User: What surface does this nanobody cover on its target, a stress responsive alpha/beta barrel protein from Actinomycetes?

Target: MVTHTLVFAFPADMTDEDRAEFFREGSALVLGTGFAETYRHWPHVPLTDAVGQVLAPVFTPSAMAQVECRDFAAMRRLFAHPSLAAFVGRWQSRFPYQAVSVNTGPAQPE

Starting nanobody: QVQLVESGGGLVQVGGSLRLSCVVSGSFDEIYLMGWYRQAPGKRREMVADILSRGQTYYAGSVKGRFTISRDNAKKTSYLQMNNVKPEDTGVYYCRLLSVDDYWGQGTQVTVSS

Predicted complex (target, then binder):
């Protein structure tokens, strides 16, 4: 299993209902391609109540998602699927969100 | 050429029931999601119910327990069963098909009268 992890920064005018819609459509698409085994997402839970606990933020996170694929070949086919580009285009037009991502294989002990 | 045609809208009394249908025609790729949305005057179009290709369903909190989405793959049709309707259910109801492209019907009016 290999994992694609996304951390999102949603704009302030993207409501909880809009975010739920985003993840519902994203889940339907990602799982519907047949190239992903799982799709999970979580809202960010802020644990800091003071600026001093946020050392040097690059962006303010809103949520995380994780997609598991059987292997990196399946992951490449997923992200080359035209439905992903269409999904991103529609949602970026409505809400210009930011995201960072990382692709990982099995965990490295060292 | 994908076309979505809604039917079954109209006038219904508070507490009553109504069943909306959406027939899909034309050539399209994979269906990821079929859904029903609604729009009251001066408001945003909002999700009412979705059914995913794997059978999972989602409902707006305001309709959960009262409305049921279903689909008939042989007829290329989705249904919205509306029970115990309330005045806030009044609006234009749109069918949606999310494939590679995002398709919408023309809408059918539902009016809940007291």
């Amino acid at each position: 299993m290999v994992t694609h992890t996304l951390v999102f920064a949603f704009p302030a005018d993207m409501t909880d209902e809009d975010r739920a819609e985003f993840f519902r459509e994203g889940s339907a698409l990602v799982l519907g391609t047949g190239f992903a085994e799982t799709y999970r997402h979580w809202p960010h839970v802020p644990l800091t109540d003071a600026v001093g606990q946020v050392l040097a933020p690059v962006f303010t996170p809103s949520a995380m998602a994780q997609v598991e694929c059987r292997d990196f070949a399946a992951m490449r086919r997923l992200f080359a699927h035209p439905s992903l580009a269409a999904f991103v285009g529609r949602w970026q037009s409505r809400f210009p969100y930011q995201a960072v991502s990382v692709n990982t294989g099995p965990a490295q002990p060292e | 050429q994908v076309q979505l045609v809604e039917s079954g809208g109209g006038l219904v009394q508070v507490g009553g029931s109504l069943r909306l249908s959406c027939v899909v025609s034309g050539s399209f790729d994979e269906i990821y999601l079929m859904g029903w949305y609604r729009q009251a005057p001066g408001k945003r179009r909002e999700m009412v119910a979705d059914i995913l290709s794997r059978g999972q369903t989602y409902y707006a909190g305001s309709v959960k327990g009262r409305f049921t989405i279903s689909r008939d793959n042989a007829k290329k049709t989705s249904y919205l069963q509306m029970n115990n309707v309330k005045p806030e259910d009044t609006g234009v109801y749109y069918c949606r098909l999310l494939s590679v492209d995002d398709y919408w019907g023309q809408g059918t009016q539902v009016t809940v009268s007291s």

Expert: It covers a mostly helical surface, where the target's charged R24, E25 and R90 border a nonpolar patch around A28 and L29. All structures and outcomes here are computed, with nothing measured in a lab. Numbering is sequential along each chain and follows no antibody scheme. Each trial mutates the best nanobody so far, called the template.

User: In CDR1, Y32 rests against target A28, L29, G32 and S83, hydrogen bonding to the serine. What does Y32->V do?

Expert: The modelled interaction gets weaker, so the template stays. The variant has no reliable placement, perhaps because valine lacks tyrosine's reach and hydroxyl.

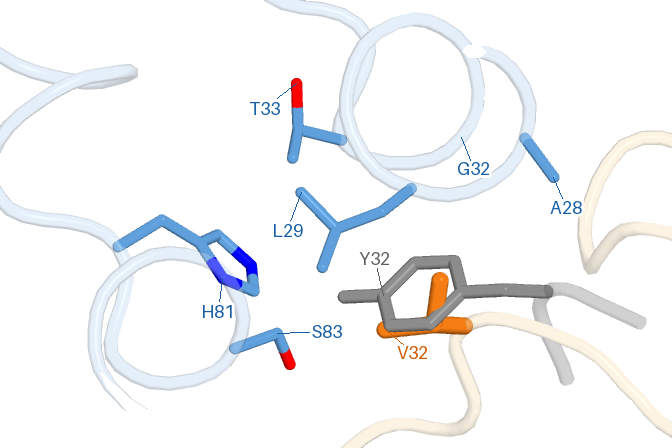
Y32->V, old side chain gray and new orange, with target residues including A28, L29 and S83 in blue. The close-ups each come from a single predicted structure, whose polar contacts are dashed; the text follows the consensus of the predictions, so the two can differ.

User: Q56 in CDR2 has no consistent target contact. What about Q56->E?

Expert: It is predicted to be harmless but offers no gain, and is not kept. Glutamate finds no steady partner either, although binder Y37 gains a hydrogen bond to target E21.

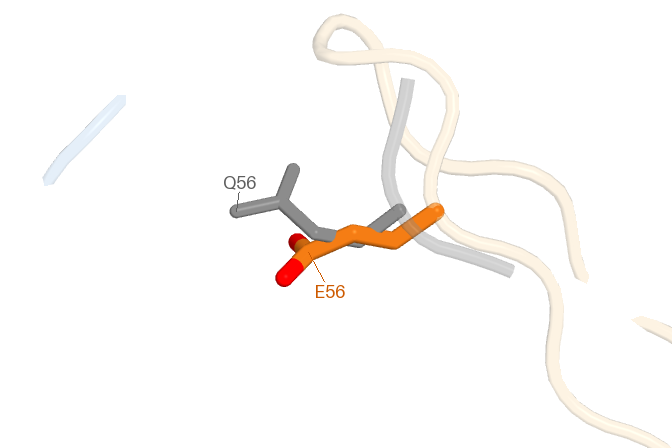
Q56->E, with no target residue close enough to draw.

User: D102 in CDR3 lies against target R90 in a salt bridge. How does D102->N fare?

Expert: The modelled interface improves, making this the template. N102 only grazes target E25 and R90, but binder R96 now packs against target E25, binder L98 reaches target L29, and the backbone of binder V100 hydrogen bonds to R90. Giving up the salt bridge may let the loop settle better.

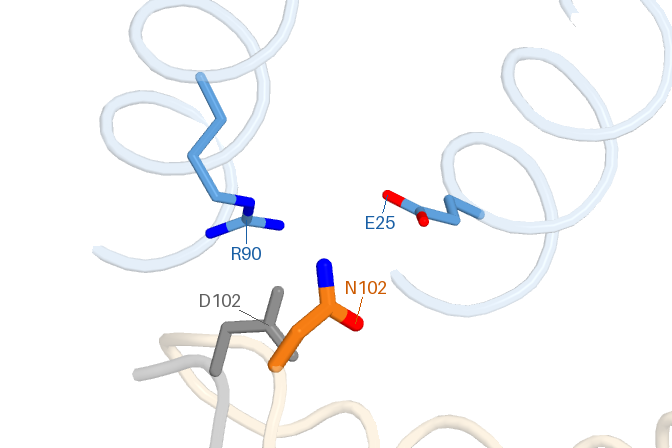
D102->N beside target E25 and R90.

User: With N102 in place, what if Y32->V again replaces the ring covering target A28 and L29?

Expert: It is strongly disfavored by the calculation, and no dependable pose emerges. This template also seems to rely on the tyrosine.

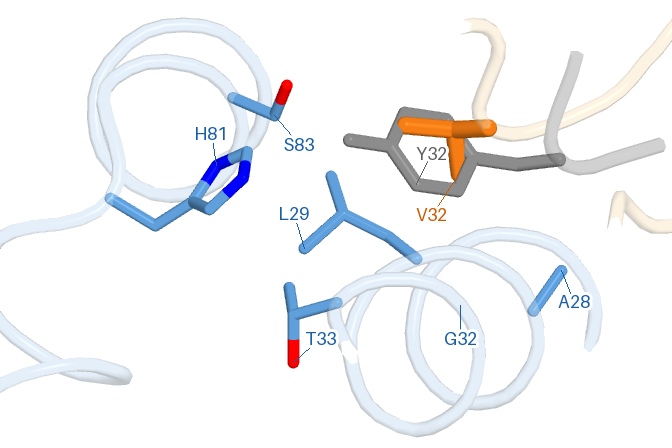
Y32->V near target A28, L29 and S83.

User: And Y32->L, offering that patch a longer side chain than valine?

Expert: The modelled interaction gets much weaker, leaving the placement uncertain. Hydrophobicity alone apparently cannot replace the ring and its hydrogen bond here.

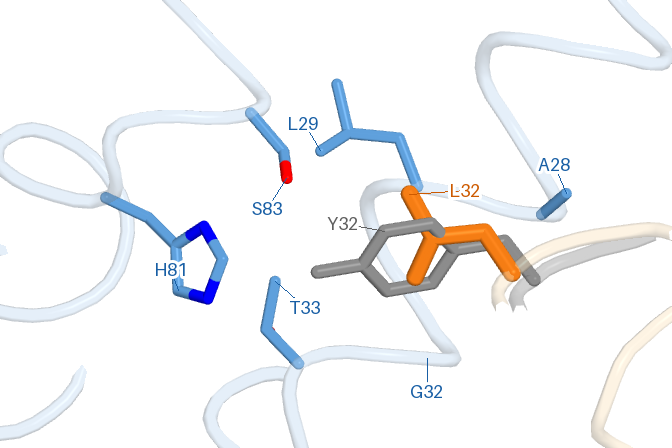
Y32->L near target A28, L29 and S83.

User: What about Q56->Y, at the CDR2 position with no steady partner?

Expert: It is predicted to be very harmful. No trustworthy pose remains, and glutamine's lack of contacts leaves the result unexplained.

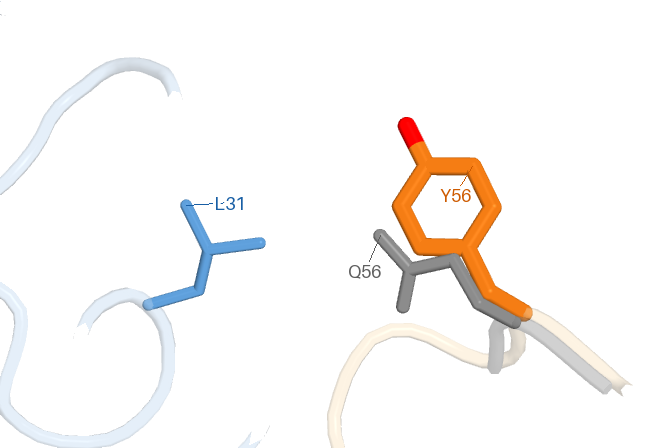
Q56->Y near target L31.

User: D50 in CDR2 sits against target R24 and forms a salt bridge with it. What follows from D50->G?

Expert: The modelled interface deteriorates sharply, with no clear docking position. Glycine removes the charge partner of R24 and loosens the backbone, and either could matter.

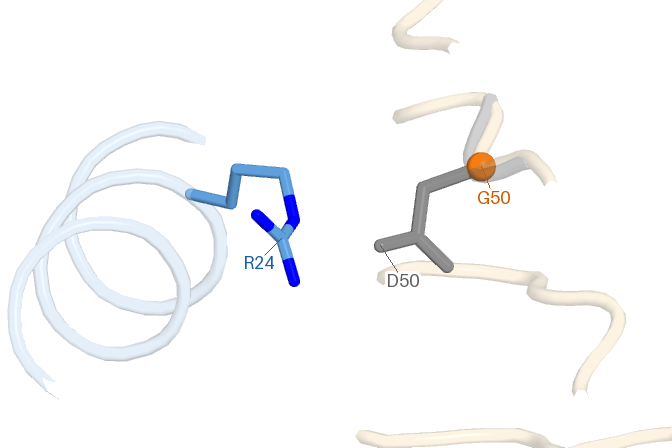
D50->G laid onto the template's pose, beside target R24.

User: Y32 still covers target A28 and L29. What does Y32->R do?

Expert: It is predicted to weaken binding greatly. The pose is unresolved, plausibly because a positive charge suits that nonpolar patch poorly.

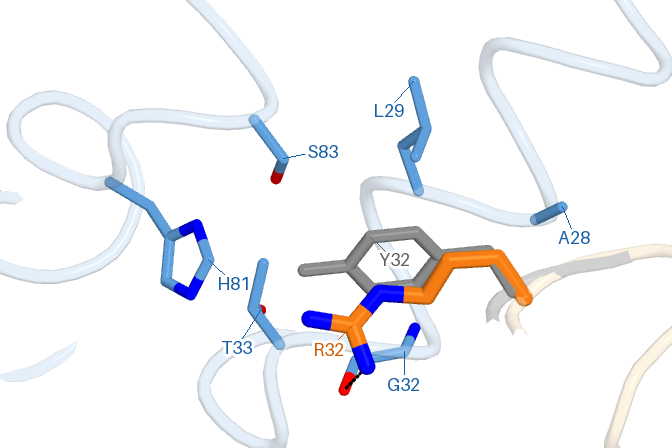
Y32->R near target A28, L29 and S83.

User: L98 in CDR3 leans on target E25 and L29. How about L98->P?

Expert: The calculation strongly disfavors it and cannot place the binder reliably. Proline probably sacrifices leucine's packing while constraining the loop.

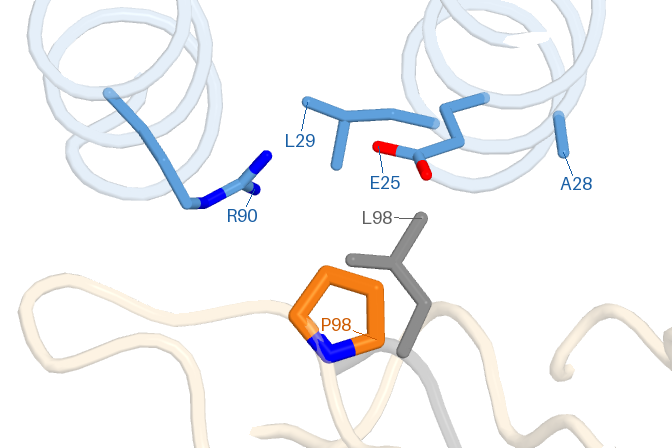
L98->P near target E25, L29 and R90.

User: And L98->I, offering those target residues an isomer of leucine?

Expert: The modelled interaction again gets far weaker, with no settled pose. Isoleucine is similarly nonpolar but branches nearer the backbone, suggesting that shape matters here.

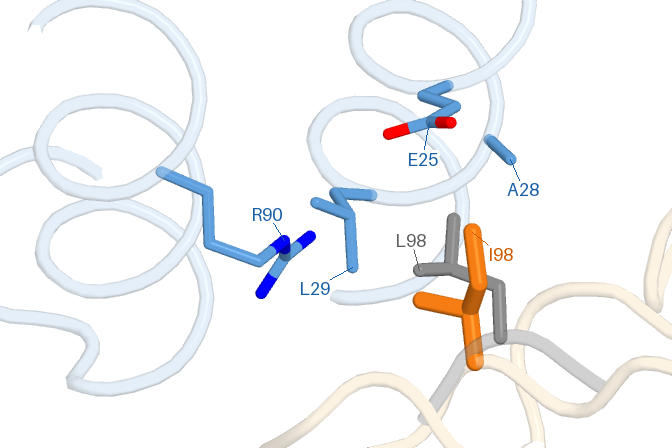
L98->I near target E25, L29 and R90.

User: Y58 in CDR2 lies against target R24. What happens with Y58->A?

Expert: Predicted binding is about unchanged, and the template keeps tyrosine. Alanine makes no steady contact and binder L98 leaves target L29, while binder Y37 gains a hydrogen bond to target E21. The ring appears dispensable.

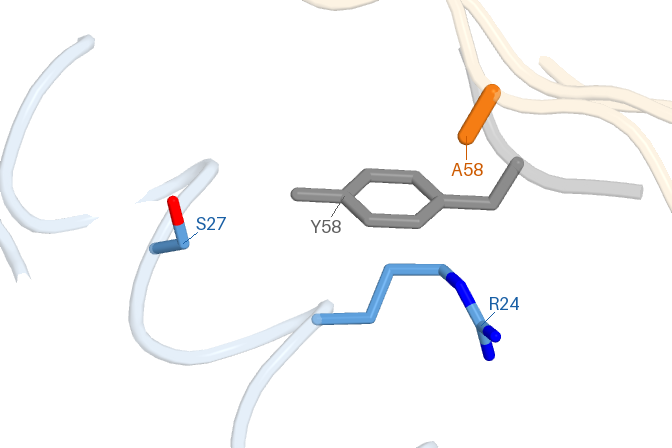
Y58->A near target R24 and S27.

User: L33 in CDR1 touches target A28. What about L33->I?

Expert: The modelled interface deteriorates badly, and the binder's position becomes uncertain. Branching beside the backbone may spoil the fit or the loop's shape.

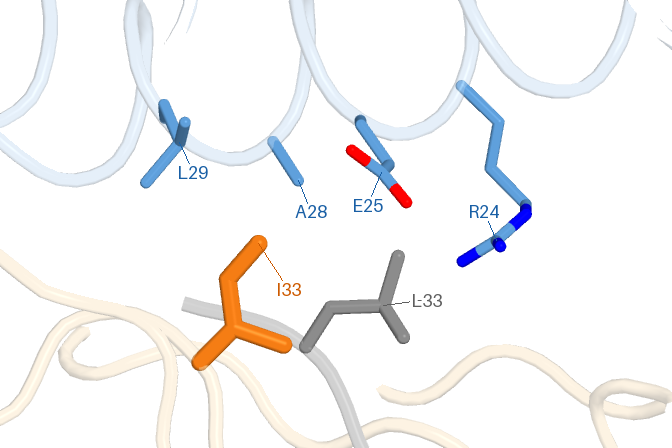
L33->I near target E25, A28 and L29.

User: R54 in CDR2 contacts target L31, while binder L98 contacts target E25 and L29. What does R54->A/L98->T do?

Expert: The pair is predicted to be very harmful and yields no credible pose. The other L98 variants make threonine a suspect, but the two effects cannot be separated.

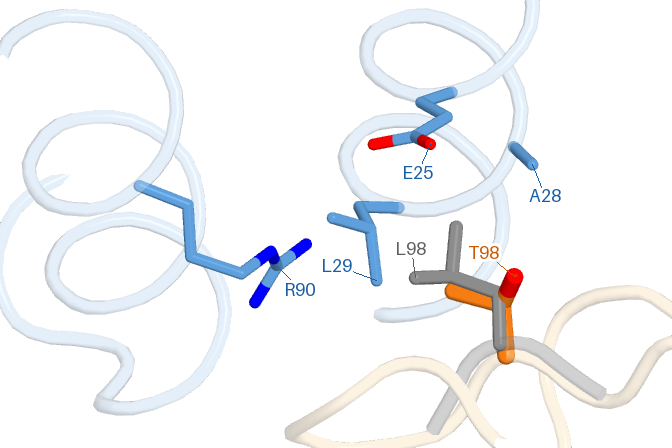
L98->T, one mutation of the pair, near target E25 and L29.

User: L52 in CDR2 rests on target A28. How does L52->D fare?

Expert: It is predicted to strengthen binding and joins N102 in the template. D52 still touches A28, but the pose shifts: binder I31 now meets target L29, G32 and T33, while binder Y32 leaves its patch. An acid may suit the neighborhood of target R24, though no salt bridge from D52 appears in this model.

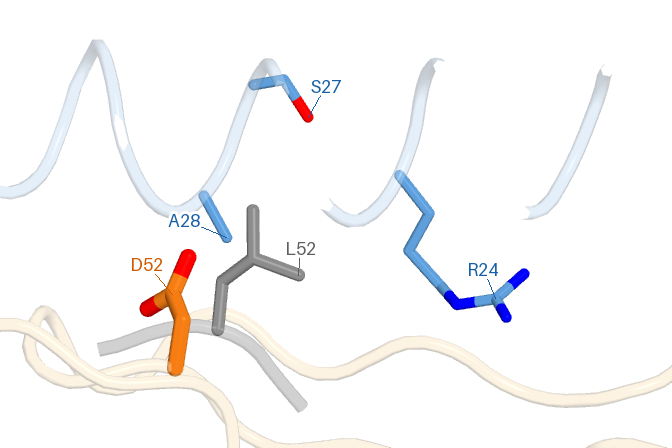
L52->D near target R24, S27 and A28.

User: Y32 now lacks a steady contact, and D52 touches target A28. What about Y32->L/D52->S?

Expert: The modelled interaction gets weaker, so neither is kept. L32 reaches target L29 and S52 stays on A28, but binder I31 loses its new contacts. That loss or the missing charge could be responsible; neither mutation is isolated on this template.

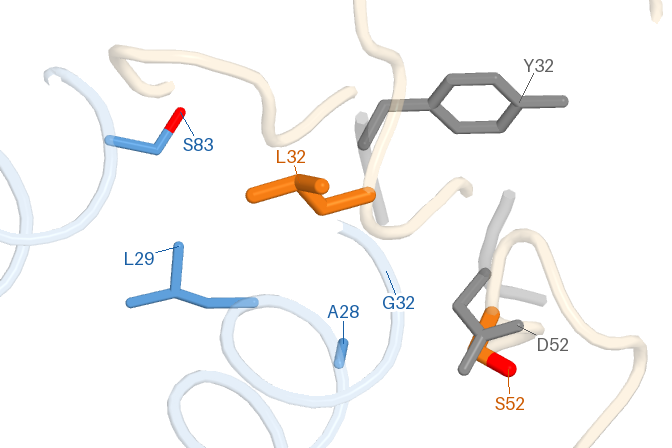
Y32->L/D52->S near target A28, L29, G32 and S83.

User: Y58 still lies against target R24. What does Y58->R do?

Expert: It is favored by the calculation and carried forward. R58 stays against R24 despite their like charges and forms a salt bridge with target E21, which also hydrogen bonds to binder Y37. Target R24 loses contact with binder M47 but gains a salt bridge to binder D52 and a hydrogen bond to the backbone of binder Q56. This polar network probably outweighs the repulsion.

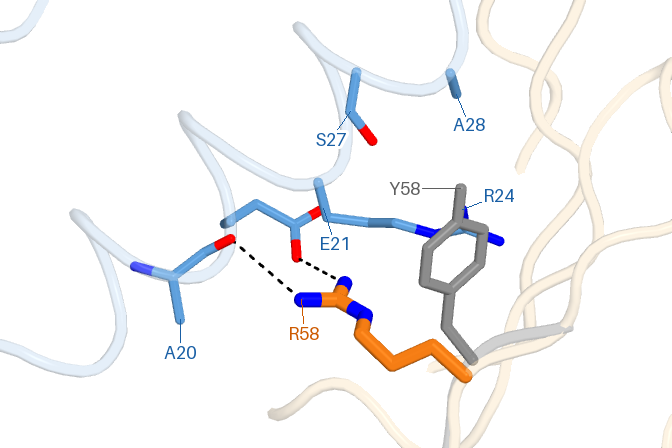
Y58->R near target E21 and R24.

User: Y32 remains without a steady partner, and N102 only brushes target R90. What about Y32->V/N102->D?

Expert: The modelled interface improves, and both enter the template. V32 nestles against target A28 and L29, while the restored D102 just skims R90. The shifted pose may suit valine as the earlier one did not, although neither mutation can take the credit alone.

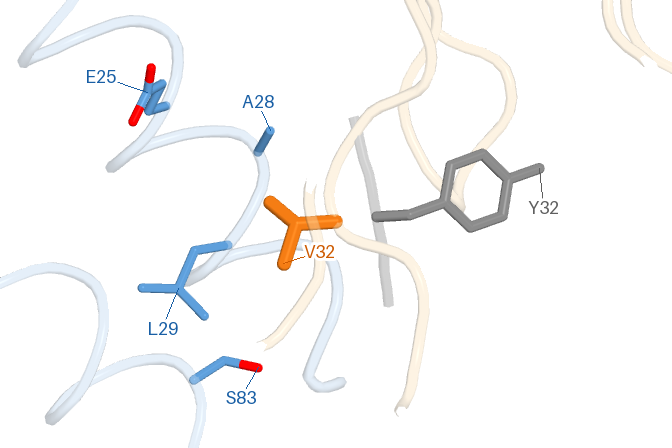
Y32->V, one mutation of the pair, near target A28 and L29.

User: V32 now touches target A28 and L29, and binder L33 touches target E25 and A28. How does V32->T/L33->I fare?

Expert: It is predicted to weaken binding greatly. I33 retains leucine's partners, but T32 has no steady contact and binder V100 leaves target P82. Binder I31 returns to target L29 and G32, and binder D29 hydrogen bonds to target S83. Threonine's hydroxyl may suit the patch poorly, though L33->I was also disfavored alone earlier.

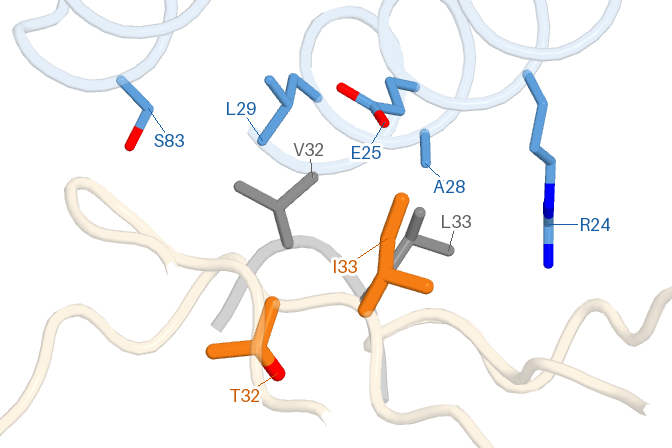
V32->T/L33->I near target E25, A28 and L29.

User: S53 in CDR2 grazes target G32, and S99 in CDR3 grazes target S83 and R90. What about S53->N/S99->F?

Expert: The calculation strongly disfavors the pair. N53 still skims G32, F99 brushes only S83, and binder V100 loses target P82. Added bulk might displace CDR3, but either mutation could contribute.

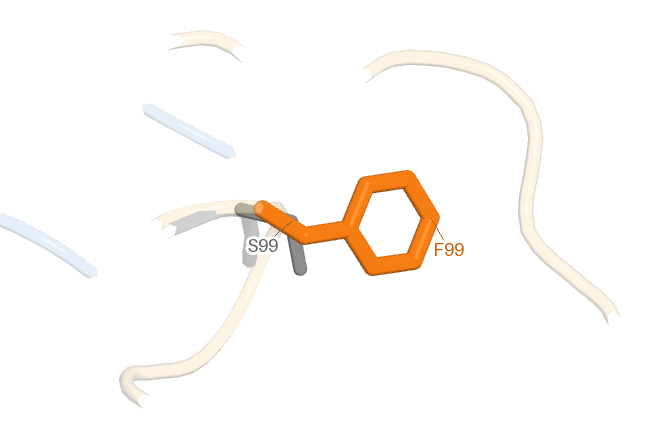
S99->F, one mutation of the pair, with no target residue close enough to draw.

User: Which design comes out best overall?

Expert: The one carrying Y32->V/L52->D/Y58->R, with position 102 back to aspartate. Its modelled interaction is far stronger than the starting design's, and its interface is predicted with confidence.

Final nanobody: QVQLVESGGGLVQVGGSLRLSCVVSGSFDEIVLMGWYRQAPGKRREMVADIDSRGQTRYAGSVKGRFTISRDNAKKTSYLQMNNVKPEDTGVYYCRLLSVDDYWGQGTQVTVSS

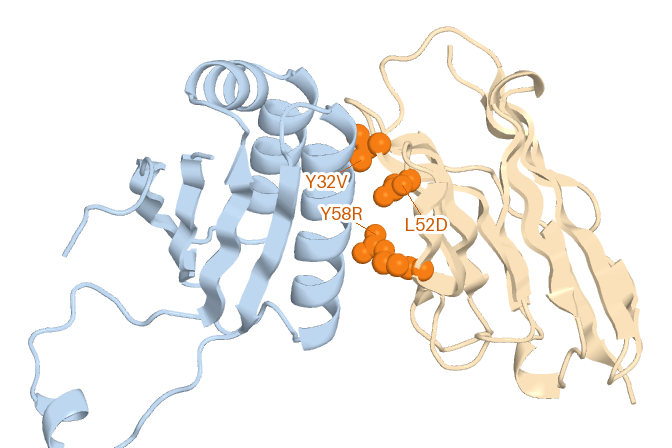
The final complex, target pale blue and binder pale orange, with the side chains from Y32->V/L52->D/Y58->R as orange spheres.

User: What does this target want from a binder?

Expert: The predictions favor nonpolar side chains of particular shapes against target E25, A28 and L29: leucine at binder positions 33 and 98, and at 32 tyrosine in the original pose or valine, alongside D102, in the shifted one.

Around that patch they favor charged partners. Binder D50 pairs with target R24, with a second acid preferred nearby at 52. Binder R96 pairs with target E21 and E25, and framework R44 with target E17 and D18. Arginine is favored at 58, although the salt bridges of R58 and D52 do not persist in the final model. Binder Y37 hydrogen bonds to target E21, binder R54 covers target L31 and G32, and binder V100 holds target P82 and R90.

The predictions argue against glycine at binder position 50, tyrosine at 56, isoleucine at 33 or 98, proline at 98, and enlarging 53 and 99 together. They also suggest retesting a rejected mutation once the pose moves, since the same side chain then meets different surroundings.